User: The target is urease subunit beta from Nocardia farcinica.

Target sequence: MIPGEYLCADGVIEINPGRERIALDVVNTGDRPVQVGSHVHFPQANAALDFDRAAAHGCRLDIPAGTAVRFEPGLAQRVSLVPLAGTREVYGIGPNPPGKLDDPEGEQ

Starting minibinder sequence: GPPPKPLIVHVSPFDYADDLRLYALAVDYDDGSLKVYMMTKERAERYVKYYKDQGAEIVITPQ

Predicted structure:
Amino acid sequence: MIPGEYLCADGVIEINPGRERIALDVVNTGDRPVQVGSHVHFPQANAALDFDRAAAHGCRLDIPAGTAVRFEPGLAQRVSLVPLAGTREVYGIGPNPPGKLDDPEGEQ
Amino acid sequence: GPPPKPLIVHVSPFDYADDLRLYALAVDYDDGSLKVYMMTKERAERYVKYYKDQGAEIVITPQ
């Protein structure tokens, strides 16, 4: 079993399609707008946003790069999520600053 | 083989908590891998410069 391989090059083998788009309802329970950019790990978004964070694990908003969704106070919005695909390594899931990220100043 | 080269850095600001904005830096490498880091504004500015100096394209979500 080769998990995560979509084999989009030539032949298609559906081995373990963990790269599915999912839809979730999000409610901003706060009193301020909350904006979330395209490449944010969605479960780390503001706690005022009410949604199934376990289902959103490993995902970002399914919107074009460089764009964002604004969640208005009190309103429900349905969003599409996609996995943070294309990587075997996901760093910084959660509020964890990188200690070493190819950065000469990585040690603080 | 040589280490993967960063090609694109997506900078995605977000409202993490009241009065606290954080920045997701998602670094796409030439081997197809993606590494995502969550950080403060000041740290994000330093990392953006670091990756830009290495020739990576910087894509910033406006906010």

Model: All structures and binding outcomes here are computed predictions, not measurements.

User: What happens with proline in place of the binder's Asp18 and glutamine in place of its Arg43?

Model: Asp18, in a loop, grazes the target's Arg32 and Asn46, while Arg43, in the helix, brushes target Glu105. Computed binding goes down, and the starting design stays the running best. The model cannot place the variant reliably, so contacts offer no explanation.

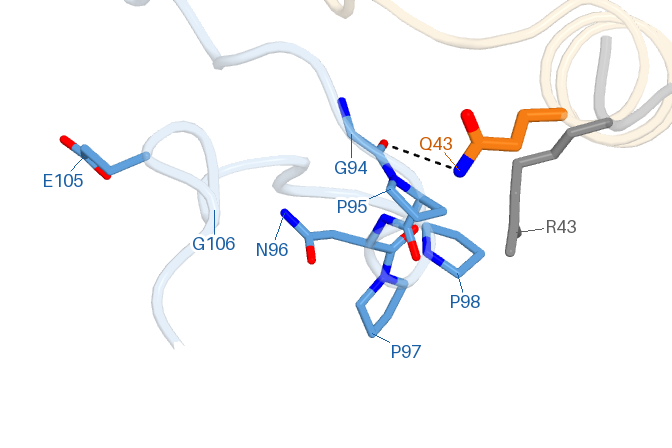
Glutamine in place of Arg43 near target Pro95 and Glu105, with the old side chain gray, the new one orange and target residues blue. In every panel, a dashed line is a polar contact in that particular model; the discussion ignores those that don't recur across predictions.

User: What about asparagine in place of both His10 and Ser12?

Model: Both first-strand residues rest against target His39; Ser12 also hydrogen-bonds to its backbone and touches target Gly37. Predicted affinity falls. No dependable binding mode emerges, perhaps because the fit around His39 is disturbed.

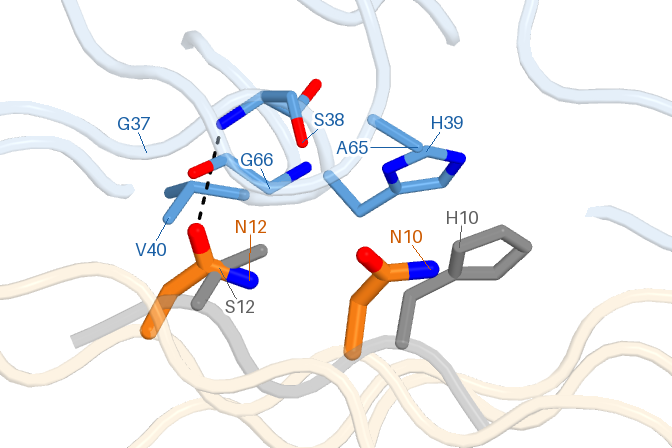
Asparagines in place of His10 and Ser12, near target Gly37 and His39.

User: And isoleucine in place of Ser12, alone?

Model: This removes the serine's hydroxyl from beside target Gly37 and His39. The edit is expected to hurt, and the complex becomes uncertain. Isoleucine's branched side chain cannot hydrogen-bond and may crowd the target backbone.

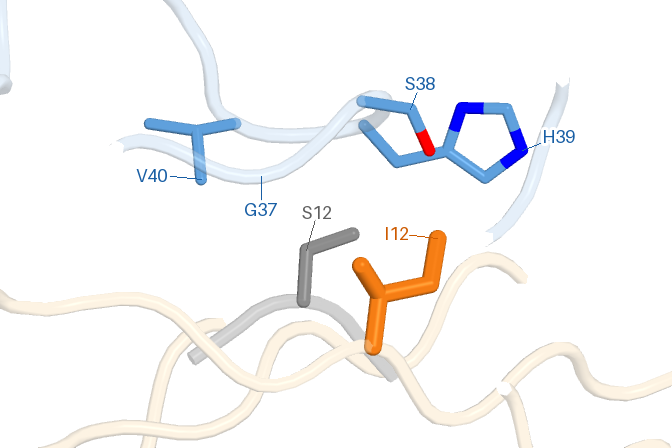
Isoleucine in place of Ser12, near target Gly37 and His39.

User: Suppose asparagine goes in place of both Ser12 and Ala24?

Model: Ser12 lies against target Gly37 and His39, and second-strand Ala24 against target Val40. Predicted binding is reduced, with no trustworthy placement. The larger, polar amides may suit neither the serine's niche nor the nonpolar valine, though their effects are not separated.

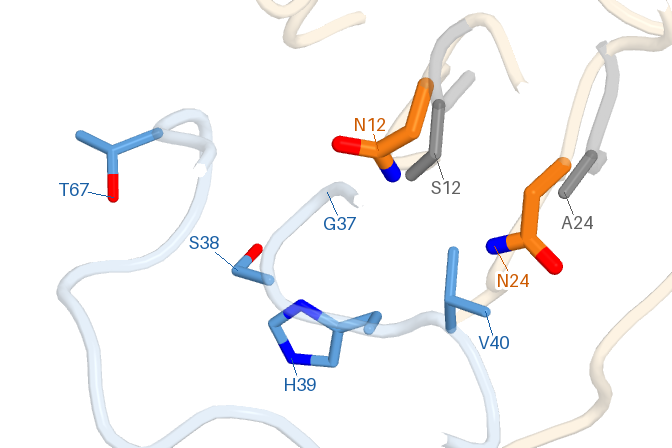
Asparagines in place of Ser12 and Ala24, near target His39 and Val40.

User: What does serine in place of Arg43 do?

Model: The arginine only skims target Glu105. Predicted binding is unchanged, and the edit is not kept. Serine finds no lasting partner, but the binder shifts: its Tyr16 meets target Gly94, its Leu20 meets target Pro95, and its Asp18 backbone hydrogen-bonds to target Arg32. Arg43 seems dispensable in this design.

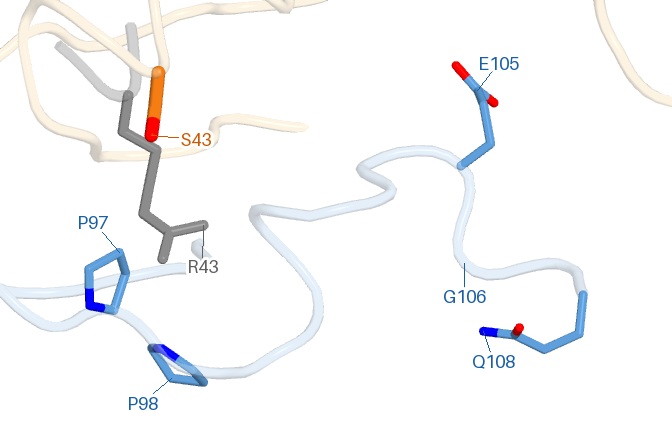
Serine in place of Arg43, near target Pro98 and Glu105.

User: How about glycine in place of Ala17 and phenylalanine in place of Tyr51?

Model: First-strand Ala17 lightly touches target Asn46; helical Tyr51 has no consistent target contact. By the model, this variant is less likely to bind, and its position is unresolved. Glycine's flexibility might loosen the strand, but either edit could be responsible.

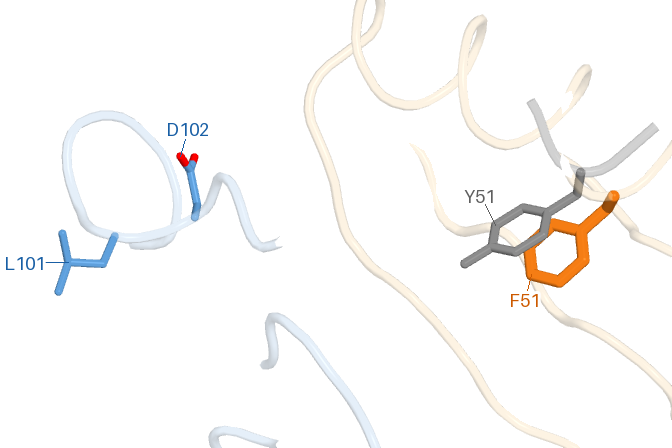
Phenylalanine in place of Tyr51, near target Leu101 and Asp102.

User: And aspartate in place of Ser12, with asparagine in place of Pro62?

Model: Ser12 bonds to the backbone of target His39, while Pro62, in the binder's tail, grazes target Gln35 and Gly66. Computed binding goes down, leaving no credible arrangement. Together with the earlier Ser12 replacements, this suggests a need for a small hydrogen-bond donor, although only isoleucine is tested alone.

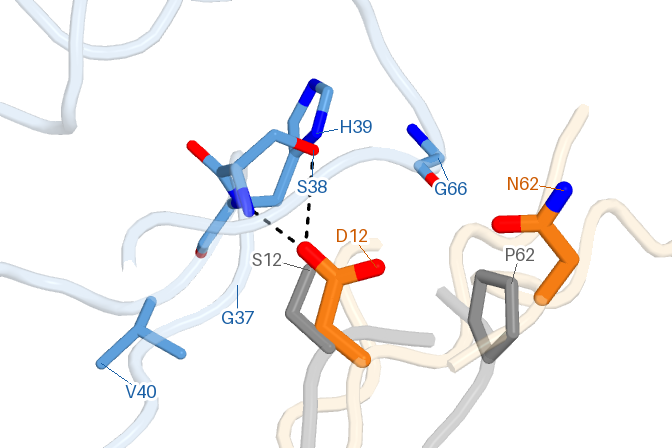
Aspartate in place of Ser12 and asparagine in place of Pro62, near target His39 and Gly66.

User: What follows from glycine in place of Leu34 and arginine in place of Tyr50?

Model: Third-strand Leu34 leans on target Leu84, and helical Tyr50 on target Asp103. Predicted affinity rises, and both edits enter the running best. Gly34 brushes target Thr87, Arg88 and Glu89, while Arg50 has no stable partner. The binder shifts, adding a backbone hydrogen bond between its Val36 and target Tyr91; its Met38 and Arg43 reach target His41 and Asp102, respectively. Better strand pairing may explain the gain, but neither edit can be credited alone.

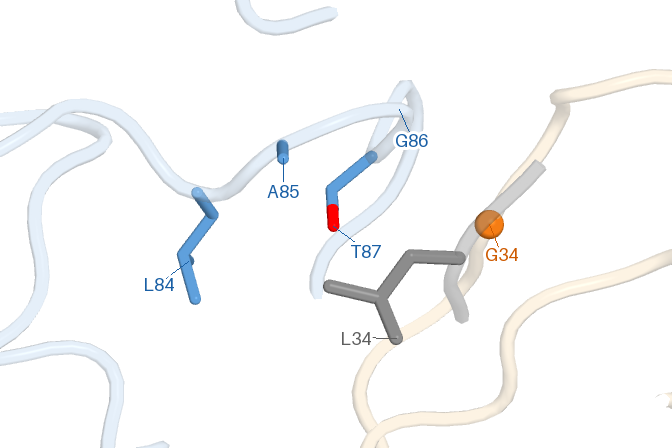
Glycine in place of Leu34, near target Leu84 and Thr87.

User: What about phenylalanine in place of Tyr51 and lysine in place of Gln54?

Model: Neither original helix residue steadily touches the target. Predicted binding is essentially unchanged, so the running best stands. Phe51 meets target Pro104 and Glu105, and Lys54 forms a salt bridge with that glutamate. Losing the bridge from binder Arg43 to target Asp102 may offset these gains.

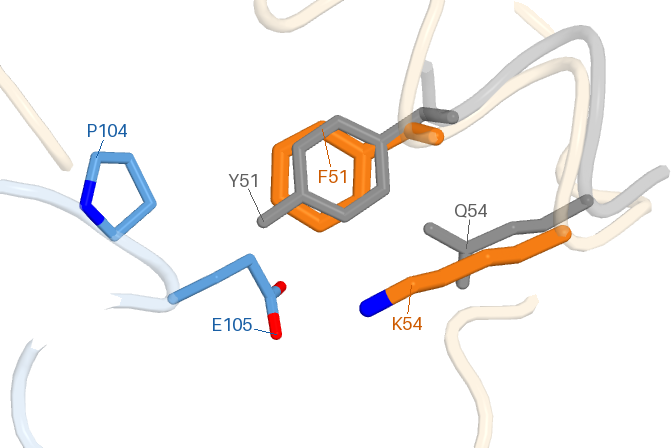
Phenylalanine in place of Tyr51 and lysine in place of Gln54, near target Pro104 and Glu105.

User: And proline in place of Thr40?

Model: This loop threonine has no regular target partner. The edit is expected to hurt. Pro40 touches target Leu101 and binder Tyr16 gains contacts, but binder Arg43 loses target Asp102. That loss also occurs in the previous, neutral step, so the cause is unclear.

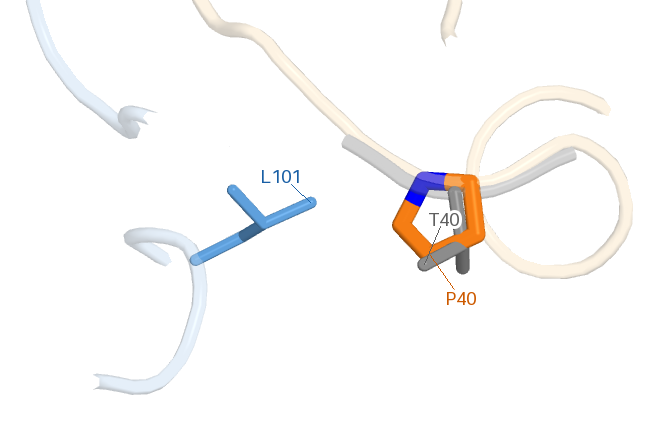
Proline in place of Thr40, near target Leu101.

User: How does tryptophan in place of Tyr37 fare?

Model: Tyr37, in the third strand, sits against target Tyr91. Computed binding holds about level, and tyrosine stays. Tryptophan makes no persistent contact, suggesting that the original contact contributes little here.

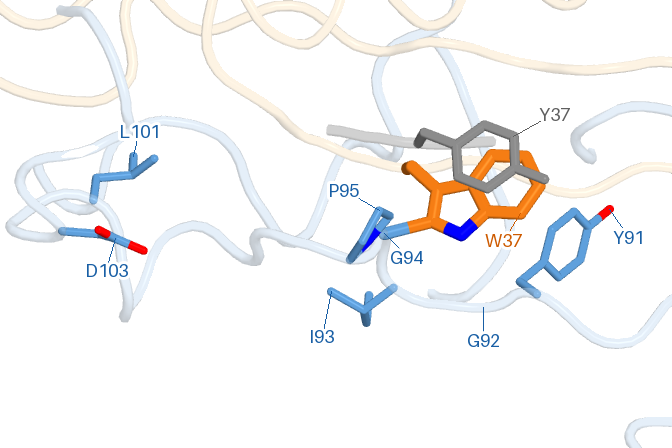
Tryptophan in place of Tyr37, near target Tyr91 and Ile93.

User: What about glutamine in place of Gly34?

Model: The glycine skims target Thr87, Arg88 and Glu89. Predicted affinity hardly moves, so glycine is retained. Glutamine touches target Ala85 and hydrogen-bonds to its backbone, while its own backbone bonds to target Thr87. Binder Met38 and Arg43 lose contacts, possibly cancelling the benefit. Apparently this position need not be tiny.

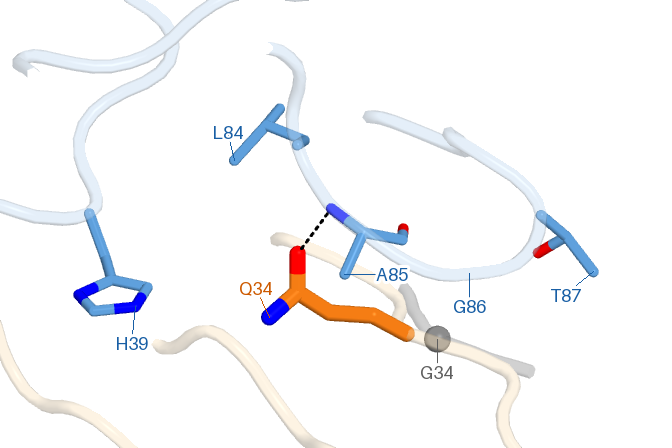
Glutamine in place of Gly34, near target Ala85 and Thr87.

User: And proline in place of Asp18, with methionine in place of Arg43?

Model: Asp18 brushes target Arg32 and Asn46, and Arg43 forms a salt bridge with target Asp102. Predicted binding is reduced. Pro18 only grazes target Arg32, and uncharged Met43 target Leu101. Both steps containing Pro18 fare worse, hinting that the loop prefers aspartate's charge or flexibility, but proline is never tested alone there.

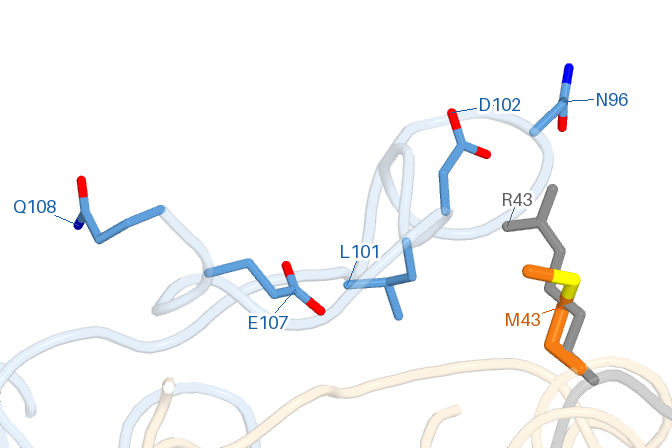
Methionine in place of Arg43, near target Leu101 and Asp102.

User: What comes of methionine in place of Leu22 and leucine in place of Val36?

Model: Second-strand Leu22 has no settled contact. Third-strand Val36 touches target Leu84 and pairs its backbone with target Glu89 and Tyr91. Computed binding goes down. Met22 remains unengaged, while Leu36 keeps the pairing and meets target His41 and Val90. The binder shifts, and its Phe14, Met38 and Arg43 lose contacts, which may outweigh new ones at its Ile8 and His10.

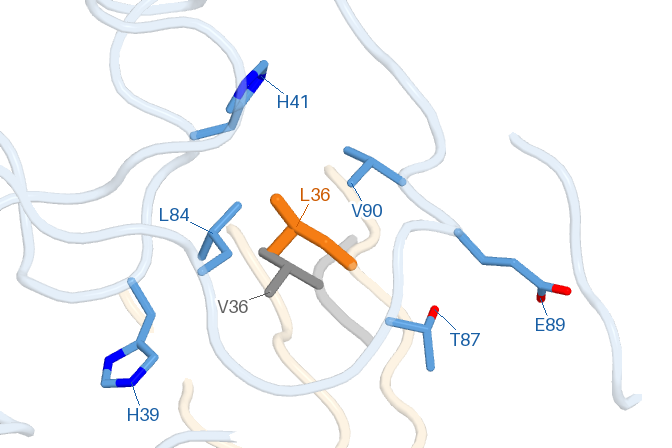
Leucine in place of binder Val36, near target His41 and Val90.

User: And tyrosine in place of the binder's Val36?

Model: The valine again starts against target Leu84, paired with target Glu89 and Tyr91. Predicted binding is improved, making this the running best. Tyrosine keeps those contacts, adds target Val40, His41 and Val90, and hydrogen-bonds to the His41 backbone. Elsewhere, binder Arg43 gains a salt bridge with target Asp103. The ring probably fills a largely nonpolar space while its hydroxyl reaches a polar partner, a combination valine and leucine lack.

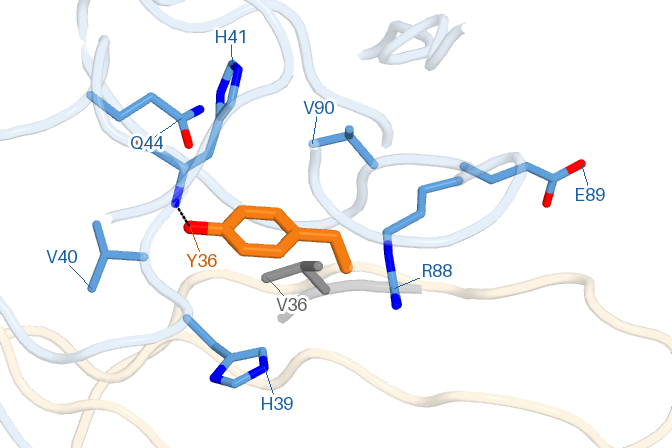
Tyrosine in place of binder Val36, near target Val40, His41 and Val90.

User: What about valine in place of both Leu22 and Arg43?

Model: Leu22 lightly touches target Ile93, and Arg43 pairs with target Asp103. The model makes this variant less likely to bind. Val22 meets target Pro98, and Val43 target Asp102. Valine cannot complement that acidic patch and tends to suit helices poorly, though either edit may be responsible.

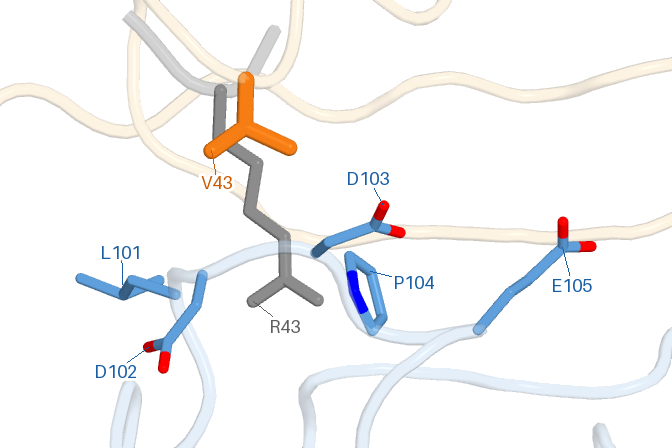
Valine in place of Arg43, near target Asp102 and Asp103.

User: And proline in place of Thr40, with phenylalanine in place of Ile58?

Model: Neither the loop threonine nor fourth-strand Ile58 holds a target contact. Predicted affinity rises slightly, and both edits are kept. The new residues also lack steady partners; binder Thr61 gains a hydrogen bond to the backbone of target Thr67, while binder Arg43 loses its salt bridge. Any benefit seems indirect, and since Pro40 alone fares worse in an earlier design, it may depend on context.

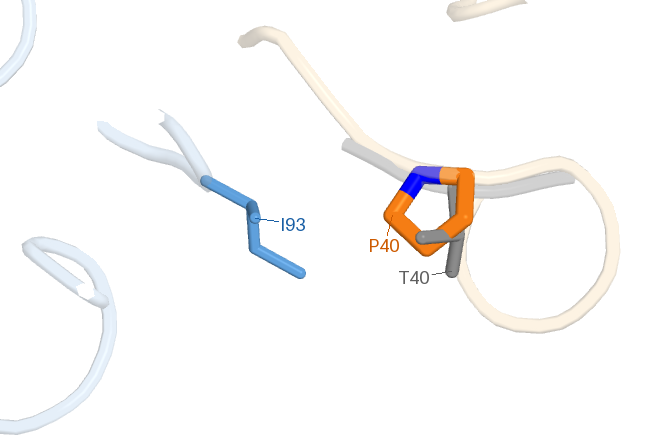
Proline in place of Thr40, near target Ile93.

User: Which design is best overall, and what does this target want?

Model: The best carries Gly34, Tyr36, Pro40, Arg50 and Phe58. Its predicted binding is greatly improved over the start, with moderate confidence in the interface.

Its sequence is: GPPPKPLIVHVSPFDYADDLRLYALAVDYDDGSGKYYMMPKERAERYVKRYKDQGAEFVITPQ

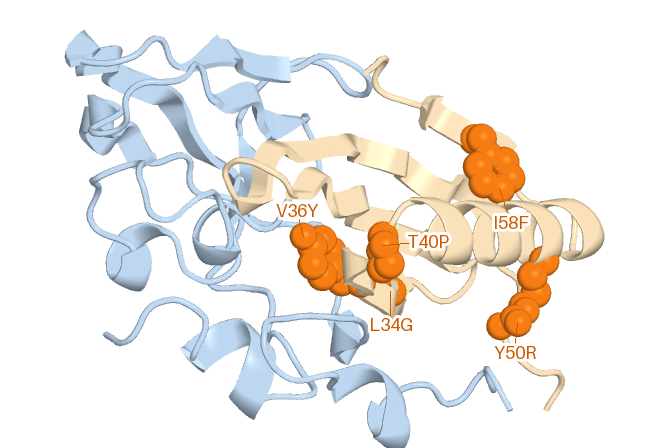
The final complex, with the target pale blue, the binder pale orange and side chains that differ from the start as orange spheres.

The predictions favor backbone pairing through two binder strands. The first pairs with target Gln35 and Gly37, and the third with target Thr87, Glu89, Tyr91 and Ile93. The clearest side-chain preferences are a small hydrogen-bonding serine at binder position 12, beside target His39, and tyrosine at position 36, reaching target His41. Position 34 accepts glycine or glutamine.

Other features rest mainly on modelled contacts. The binder's nonpolar Phe14 and Ala24 cover target Val40, and its His10 meets target His39. Its acidic Asp19 and Asp28 pair with target Arg32 and Arg88, while its basic Lys35, Arg46 and Arg50 face target Glu105 and Glu107.

The predictions argue against larger side chains at binder position 12. Less firmly, because the evidence comes from paired edits, they disfavor glycine at 17, proline at 18, asparagine at 10 or 24, and leucine at 36.